User: How can a small protein grip a site where an exposed strand edge and hydrophobic side chains lie among charged helix and loop residues? The target is a CBS domain-containing protein from Thermodesulfobacteriales.

Target sequence: MKDLTQIKVNEVMSRTLITVDIDTTFEEIIKTFNESKVHALIVIGPGGEFMGVLSHSDVIKGLKEYGPKIFDLVAEDLMYPKPYSIDPNANLKEAAAIMIKNKVHRLLVISSHSGKYIPVGVLSATDIIRVIAGS

Starting minibinder: MIEISEELAKSLVKDFLNGEDVTDIELDGFLYRVEVDEDEEGNYFKITAYPIKSKAKYKIQYYLFAEELNR

Predicted structure:
Amino acid sequence: MKDLTQIKVNEVMSRTLITVDIDTTFEEIIKTFNESKVHALIVIGPGGEFMGVLSHSDVIKGLKEYGPKIFDLVAEDLMYPKPYSIDPNANLKEAAAIMIKNKVHRLLVISSHSGKYIPVGVLSATDIIRVIAGS
Amino acid sequence: MIEISEELAKSLVKDFLNGEDVTDIELDGFLYRVEVDEDEEGNYFKITAYPIKSKAKYKIQYYLFAEELNR
């Protein structure tokens, strides 16, 4: 069994970030998921600032909560604005613990660089499972 | 799945540093842009890919730190 304490988040995380603006409509969000095949989108504000994360799970939650009214909503309405995060130099055991404790399947990977917080990747529970499975 | 590989990211940044205009490069249906941000700890580079043939309003972003260029 792989020792998750010896594997860093930055070795496993997805570095490709698909971003949408806060006013991106639900229809465009679905189209983006279809085209990109990613499981989560990074939501950005007018100045390029990070605003939140929008996953397949957030879409499902939105459908349950809003029903047909979801077609009147935008990324800002549907996103999770305070995603759980982790440092790229943290280990996978720490990442898994955060996911389990907070009942989330994804963490935003944030690098602190001279007082700035840079979103450098996304780590999913599936990424950790792949490591355990030997992929 | 849409992806910017580390190899491609490094290549784009190296071309940018050599004075080439990356914004004119069309590759696999995307237009690429490299931006630099300089701080007290050194440089990091933001690579943005814009889909050319999609009407969806998304971008692809990749952050590369200067210490990663030769790793």

Reply: It has to satisfy backbone hydrogen bonds and cover nonpolar surface while accommodating those charges. All structures and outcomes here are inferred from a computed model of the interface, not measured. Initially, the binder's fourth strand pairs with target L17 and T19, while binder loops reach the target helix around E35 and the region around H113.

User: What happens with F to W at binder position 65 and R to Q at 71?

Reply: Predicted binding is essentially unchanged, so the starting design remains the baseline. On the fourth strand, F65 rests against target H113, I118 and V120, whereas the larger W keeps only V120. Q71 removes a positive charge near target R15, with no net benefit from the pair.

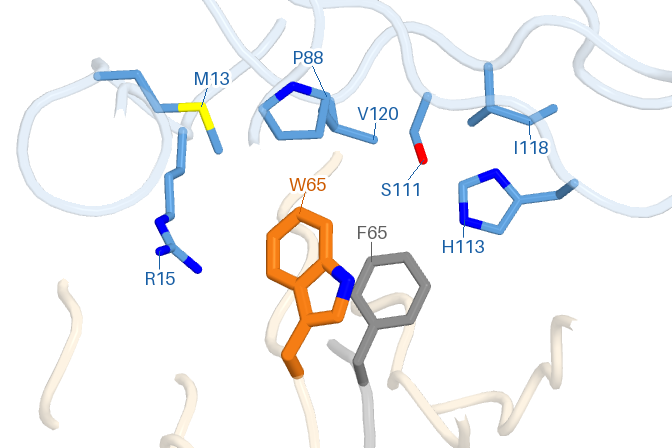
F to W at 65 near target H113, I118 and V120, with the old side chain gray, the new one orange and target residues blue. Throughout, dashed lines are the polar contacts of just the one model drawn; the description keeps to bonds found in a majority of the models.

User: And I to T at 2, Y to H at 63 and F to N at 65?

Reply: The modelled interface deteriorates. Binder position 2 loses its backbone hydrogen bond to target S36, position 63 leaves target L17, and N65 makes no lasting contact. These more polar side chains probably cover the hydrophobic surface less well.

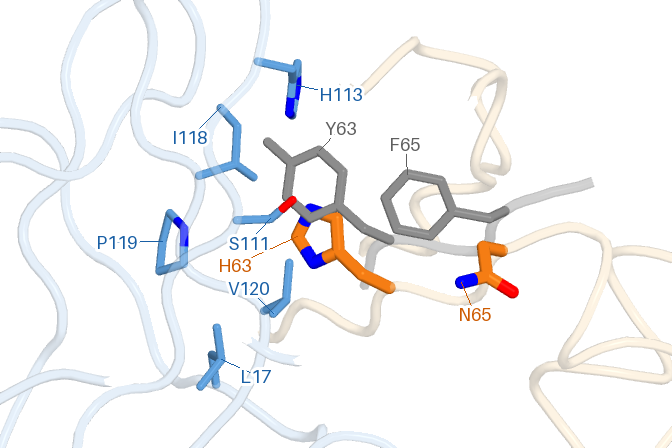
Y to H at 63 and F to N at 65, near target L17, I118 and V120.

User: What about E to Q at 3, Y to F at 58 and F to Y at 65?

Reply: Predicted binding is weaker. In the binder's loop, F58 still meets target I18 and T32 but lacks the hydroxyl to bond with E35. Y65 only grazes target S111, while Q3 settles against target T16. The losses at 58 or 65 could each be responsible.

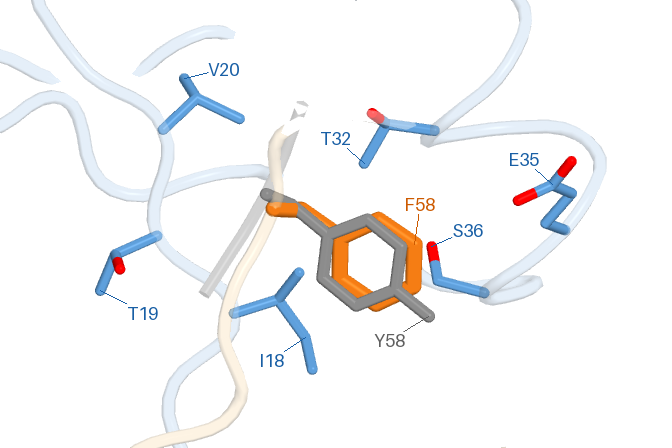
Y to F at 58, near target I18, T32 and E35.

User: Suppose the changes are I to T at 4, K to G at 59 and Y to T at 62?

Reply: This candidate is expected to be a much weaker binder. In the baseline, I4 and K59 make backbone hydrogen bonds with target T16 and T19, and Y62 lies against target R15. The candidate cannot be placed reliably, so its contacts are unknown, though flexible glycine may loosen the pairing strand.

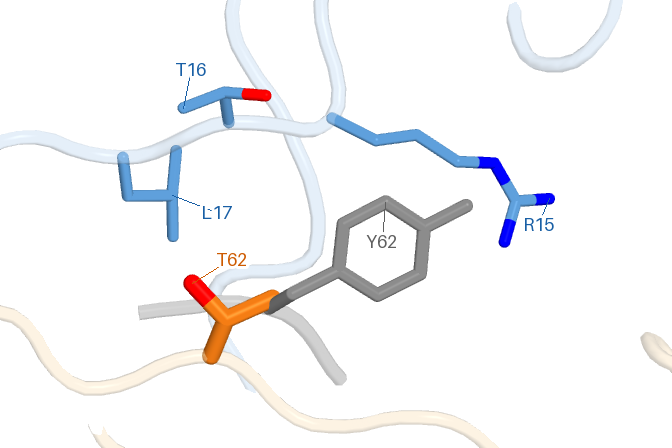
Y to T at 62, overlaid on the baseline pose near target R15, T16 and L17.

User: How do Y to R at 50, K to E at 53 and Q to I at 61 fare?

Reply: Predicted binding is reduced. I61 keeps the backbone bond to target L17 but loses contact with T19. Positions 50 and 53 have no steady contacts before or after, yet nearby binder S54 and A56 release the target helix, suggesting a disturbed loop.

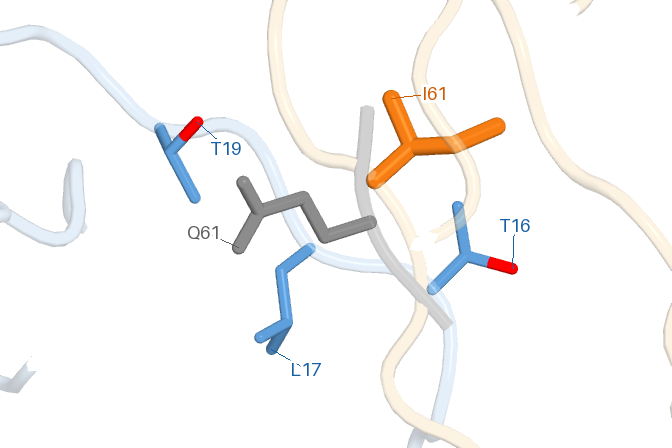
Q to I at 61, near target T16, L17 and T19.

User: What about E to F at 6, E to A at 20 and Q to I at 61?

Reply: The modelled interface improves, and this becomes the baseline. Here I61 keeps both the bond to target L17 and the contact with T19, and its branched side chain suits a strand. F6 only brushes target R15, and position 20 stays out of contact. Since I61 also appears in the previous candidate, it cannot simply take the credit.

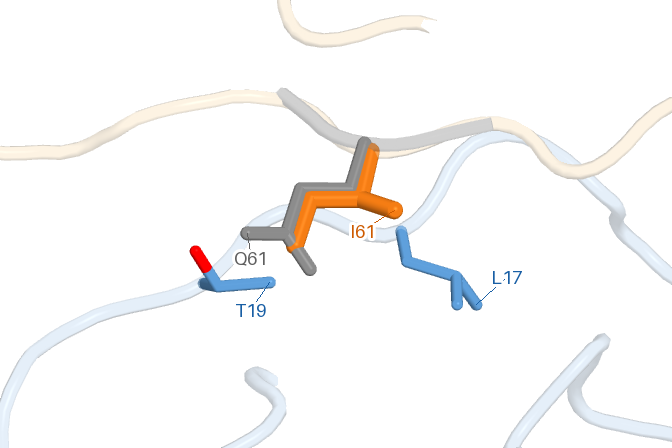
Q to I at 61, beside target L17 and T19.

User: From there, K to F at 53 and R to Q at 71?

Reply: Predicted binding holds level, and the baseline stays. Neither loop position steadily touches the target in either form, which may explain the tolerance.

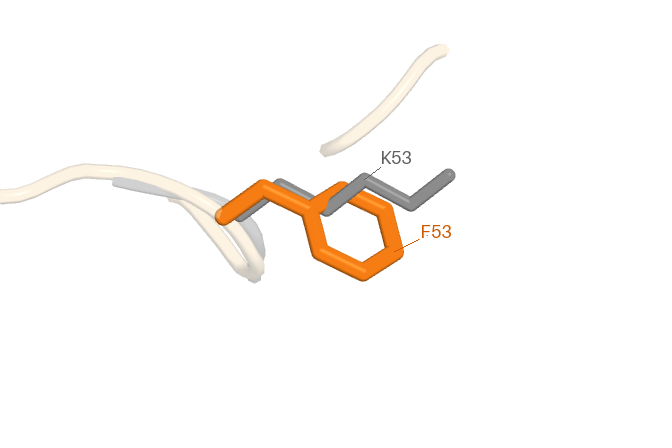
K to F at 53, with no target residue close enough to draw.

User: And E to L at 38 with F to W at 65?

Reply: Predicted binding is stronger, so both changes carry forward. L38 gives up a salt bridge to target K116, and the ring at 65 moves from target H113 and V120 to S111. These contacts do not readily explain the gain, and W65 brings no net benefit in its earlier combination.

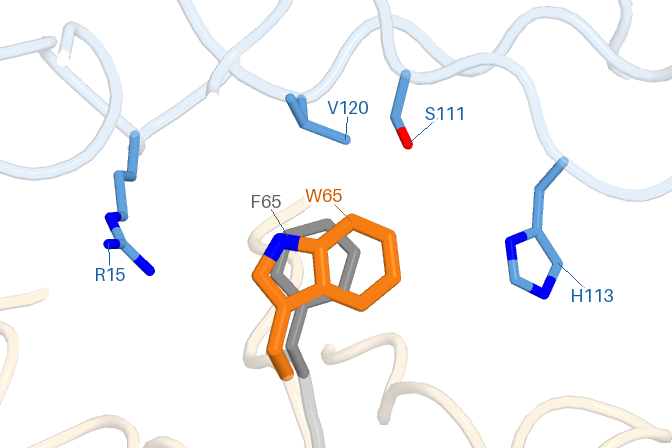
F to W at 65, near target S111, H113 and V120.

User: What follows from Y to M at 32, L to I at 64 and E to K at 68?

Reply: A weaker binder is expected. K68 replaces a salt bridge to target R15 with a like charge, a plausible cause. Positions 32 and 64 also lose faint contacts with target E35 and R15, respectively.

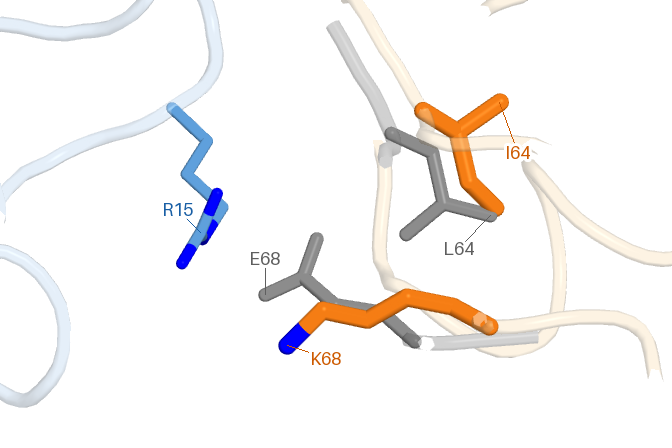
E to K at 68 and L to I at 64, near target R15.

User: How about K to R at both 57 and 59?

Reply: Predicted binding is about the same, so neither is kept. R57 retains the salt bridge to target E28 and adds D21 and D23, while R59 also reaches target D21. Such exposed charge pairs may barely repay the cost of displacing water.

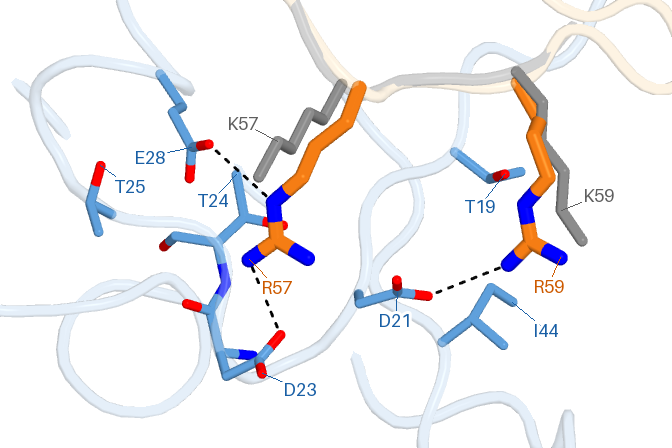
K to R at 57 and 59, near target D21, D23 and E28.

User: And K to R at 57 with Y to W at 62?

Reply: The modelled interface is no better or worse, leaving the baseline in place. W62 extends its contact from target R15 to T16 as well, while R57 loses the salt bridge to target E28. The effects may cancel, or both may be small.

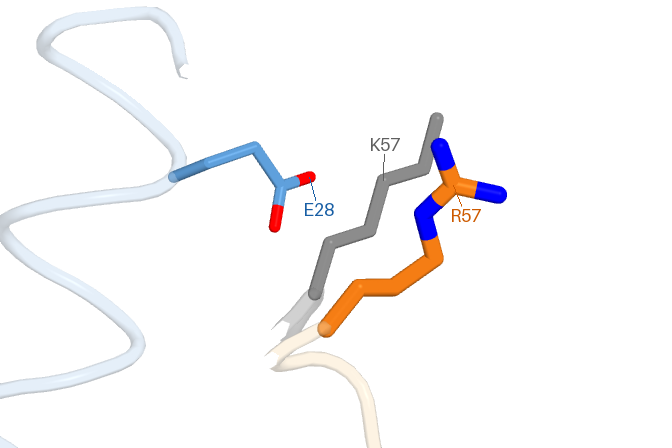
K to R at 57, near target E28.

User: What about Y to N at both 32 and 58, plus E to A at 68?

Reply: Predicted binding is greatly reduced, and no reliable arrangement emerges. The changes remove the Y58 ring from target I18, T32 and E35, the acid paired with target R15, and a Y32 ring that skims target E35. Losing anchors on both sides of the paired strand is a possible reason.

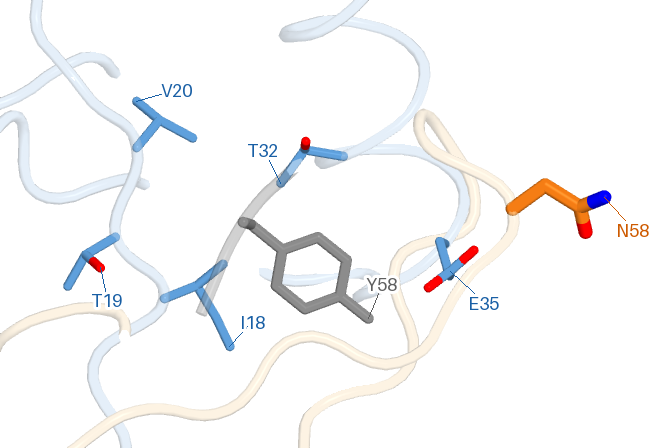
Y to N at 58, overlaid on the baseline pose near target I18, T32 and E35.

User: Suppose K to Y at 55, A to E at 56 and W to N at 65?

Reply: The modelled interface worsens. Loop positions 55 and 56 lose touch with target K31, and N65 leaves target S111. Binder S54 also loses its hydrogen bond to target E35, perhaps because that acid repels the new E56.

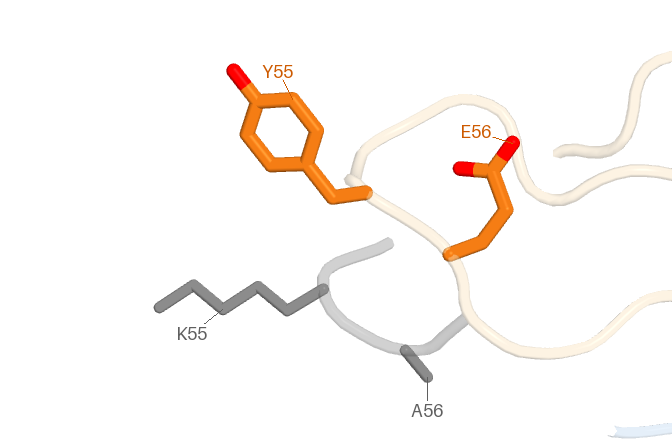
A to E at 56 and K to Y at 55, with the old binder overlaid on the new pose and no target residue in range.

User: What do F to L at 30 and E to N at 41 do?

Reply: They leave predicted binding roughly unchanged and are not adopted. On the second strand, L30 lies against target E35 as F does. N41 loses a hydrogen bond to target S114, apparently tolerable in this pairing.

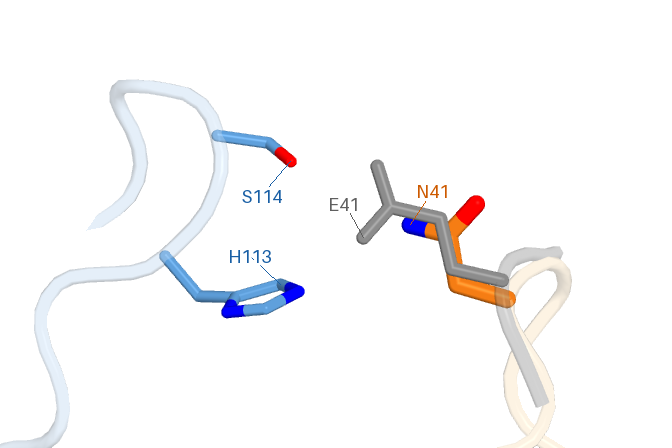
E to N at 41, near target H113 and S114.

User: And M to P at 1, N to L at 43 and I to E at 61?

Reply: The modelled interface deteriorates sharply. P1 keeps target K37 but loses V38, and L43 forfeits the hydrogen bond and packing with target H113. E61 gains a hydrogen bond to target T19, though a charge along the paired strands may be costly. No change is isolated as the cause.

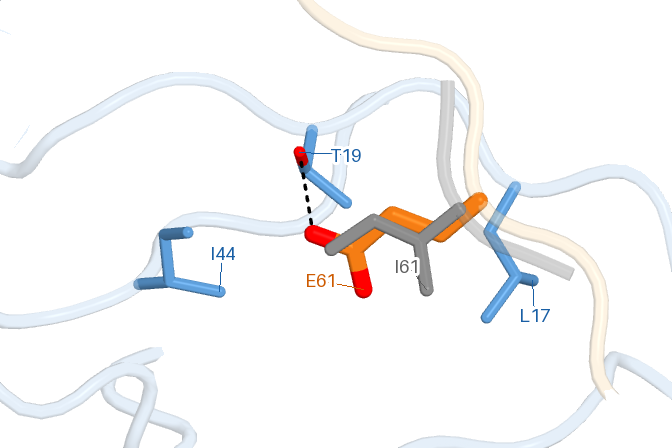
I to E at 61, near target L17, T19 and I44.

User: How about E to D at 41 with A to E at 56?

Reply: Predicted binding is far weaker. D41 preserves the bond to target S114, but E56 leaves target K31 and grazes E35. Binder S54 again loses its bond to that acid, consistent with repulsion, and binder I2 loses its packing against target I18 and S36.

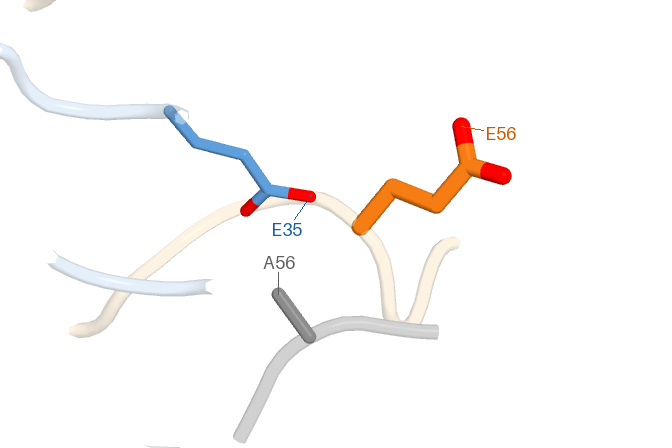
A to E at 56 near target E35, with the old binder overlaid on the new pose.

User: What about I to H at 4, Y to Q at 32 and E to Q at 41?

Reply: This is expected to bind much more weakly. H4 loses the backbone bond to target T16, Q41 the bond to target S114, and Q32 a slight touch on target E35. Polar replacements at 4 and 32 might also unsettle the binder's fold.

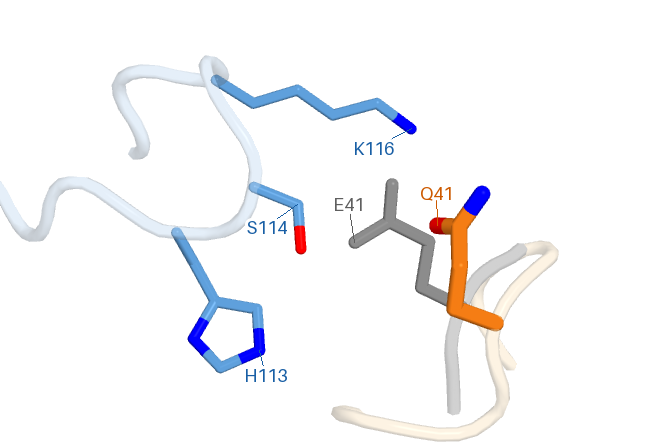
E to Q at 41, near target H113, S114 and K116.

User: And D to A at 15, F to L at 30 and K to D at 55?

Reply: Predicted binding is improved, making this the baseline. Helix position 15 stays out of contact, L30 retains target E35, and position 55 now skims target E28 as well as K31. An acid there might complement that lysine, but the contacts barely differ and leave the gain unexplained.

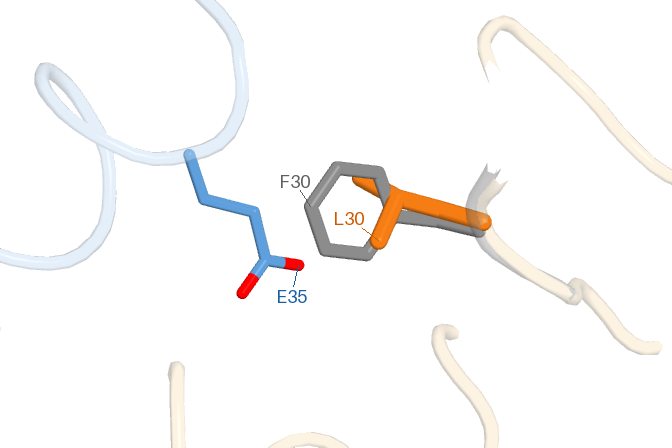
F to L at 30, beside target E35.

User: Which design is best overall, and what does this target want?

Reply: That latest candidate, with far stronger predicted binding than the start. It carries F6, A15, A20, L30, L38, D55, I61 and W65.

Final sequence: MIEISFELAKSLVKAFLNGADVTDIELDGLLYRVEVDLDEEGNYFKITAYPIKSDAKYKIIYYLWAEELNR

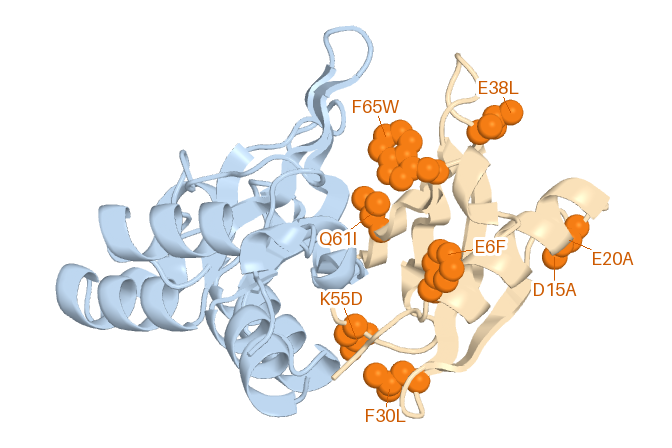
The final complex, with the target pale blue, the binder pale orange and side chains that differ from the start as orange spheres.

The predictions favor an intact binder strand, with positions 59 and 61 pairing to target T19 and L17, and I2 and I60 covering target I18. They favor aromatics along this stretch: Y58 packing on the target helix and bonding to its E35, Y62 against target R15, Y63 over target L17 and I118, and F or W at 65. Around the edges, they favor acidic E68 opposite target R15, and polar N43 and S54 bonding to target H113 and E35.

They disfavor candidates with glycine at 59, glutamate at 56 or 61, asparagine at 58 or 65, or replacements of I4 or Y32, while extra surface salt bridges bring no clear gain. Because the changes come in groups, these preferences at individual positions remain inferences.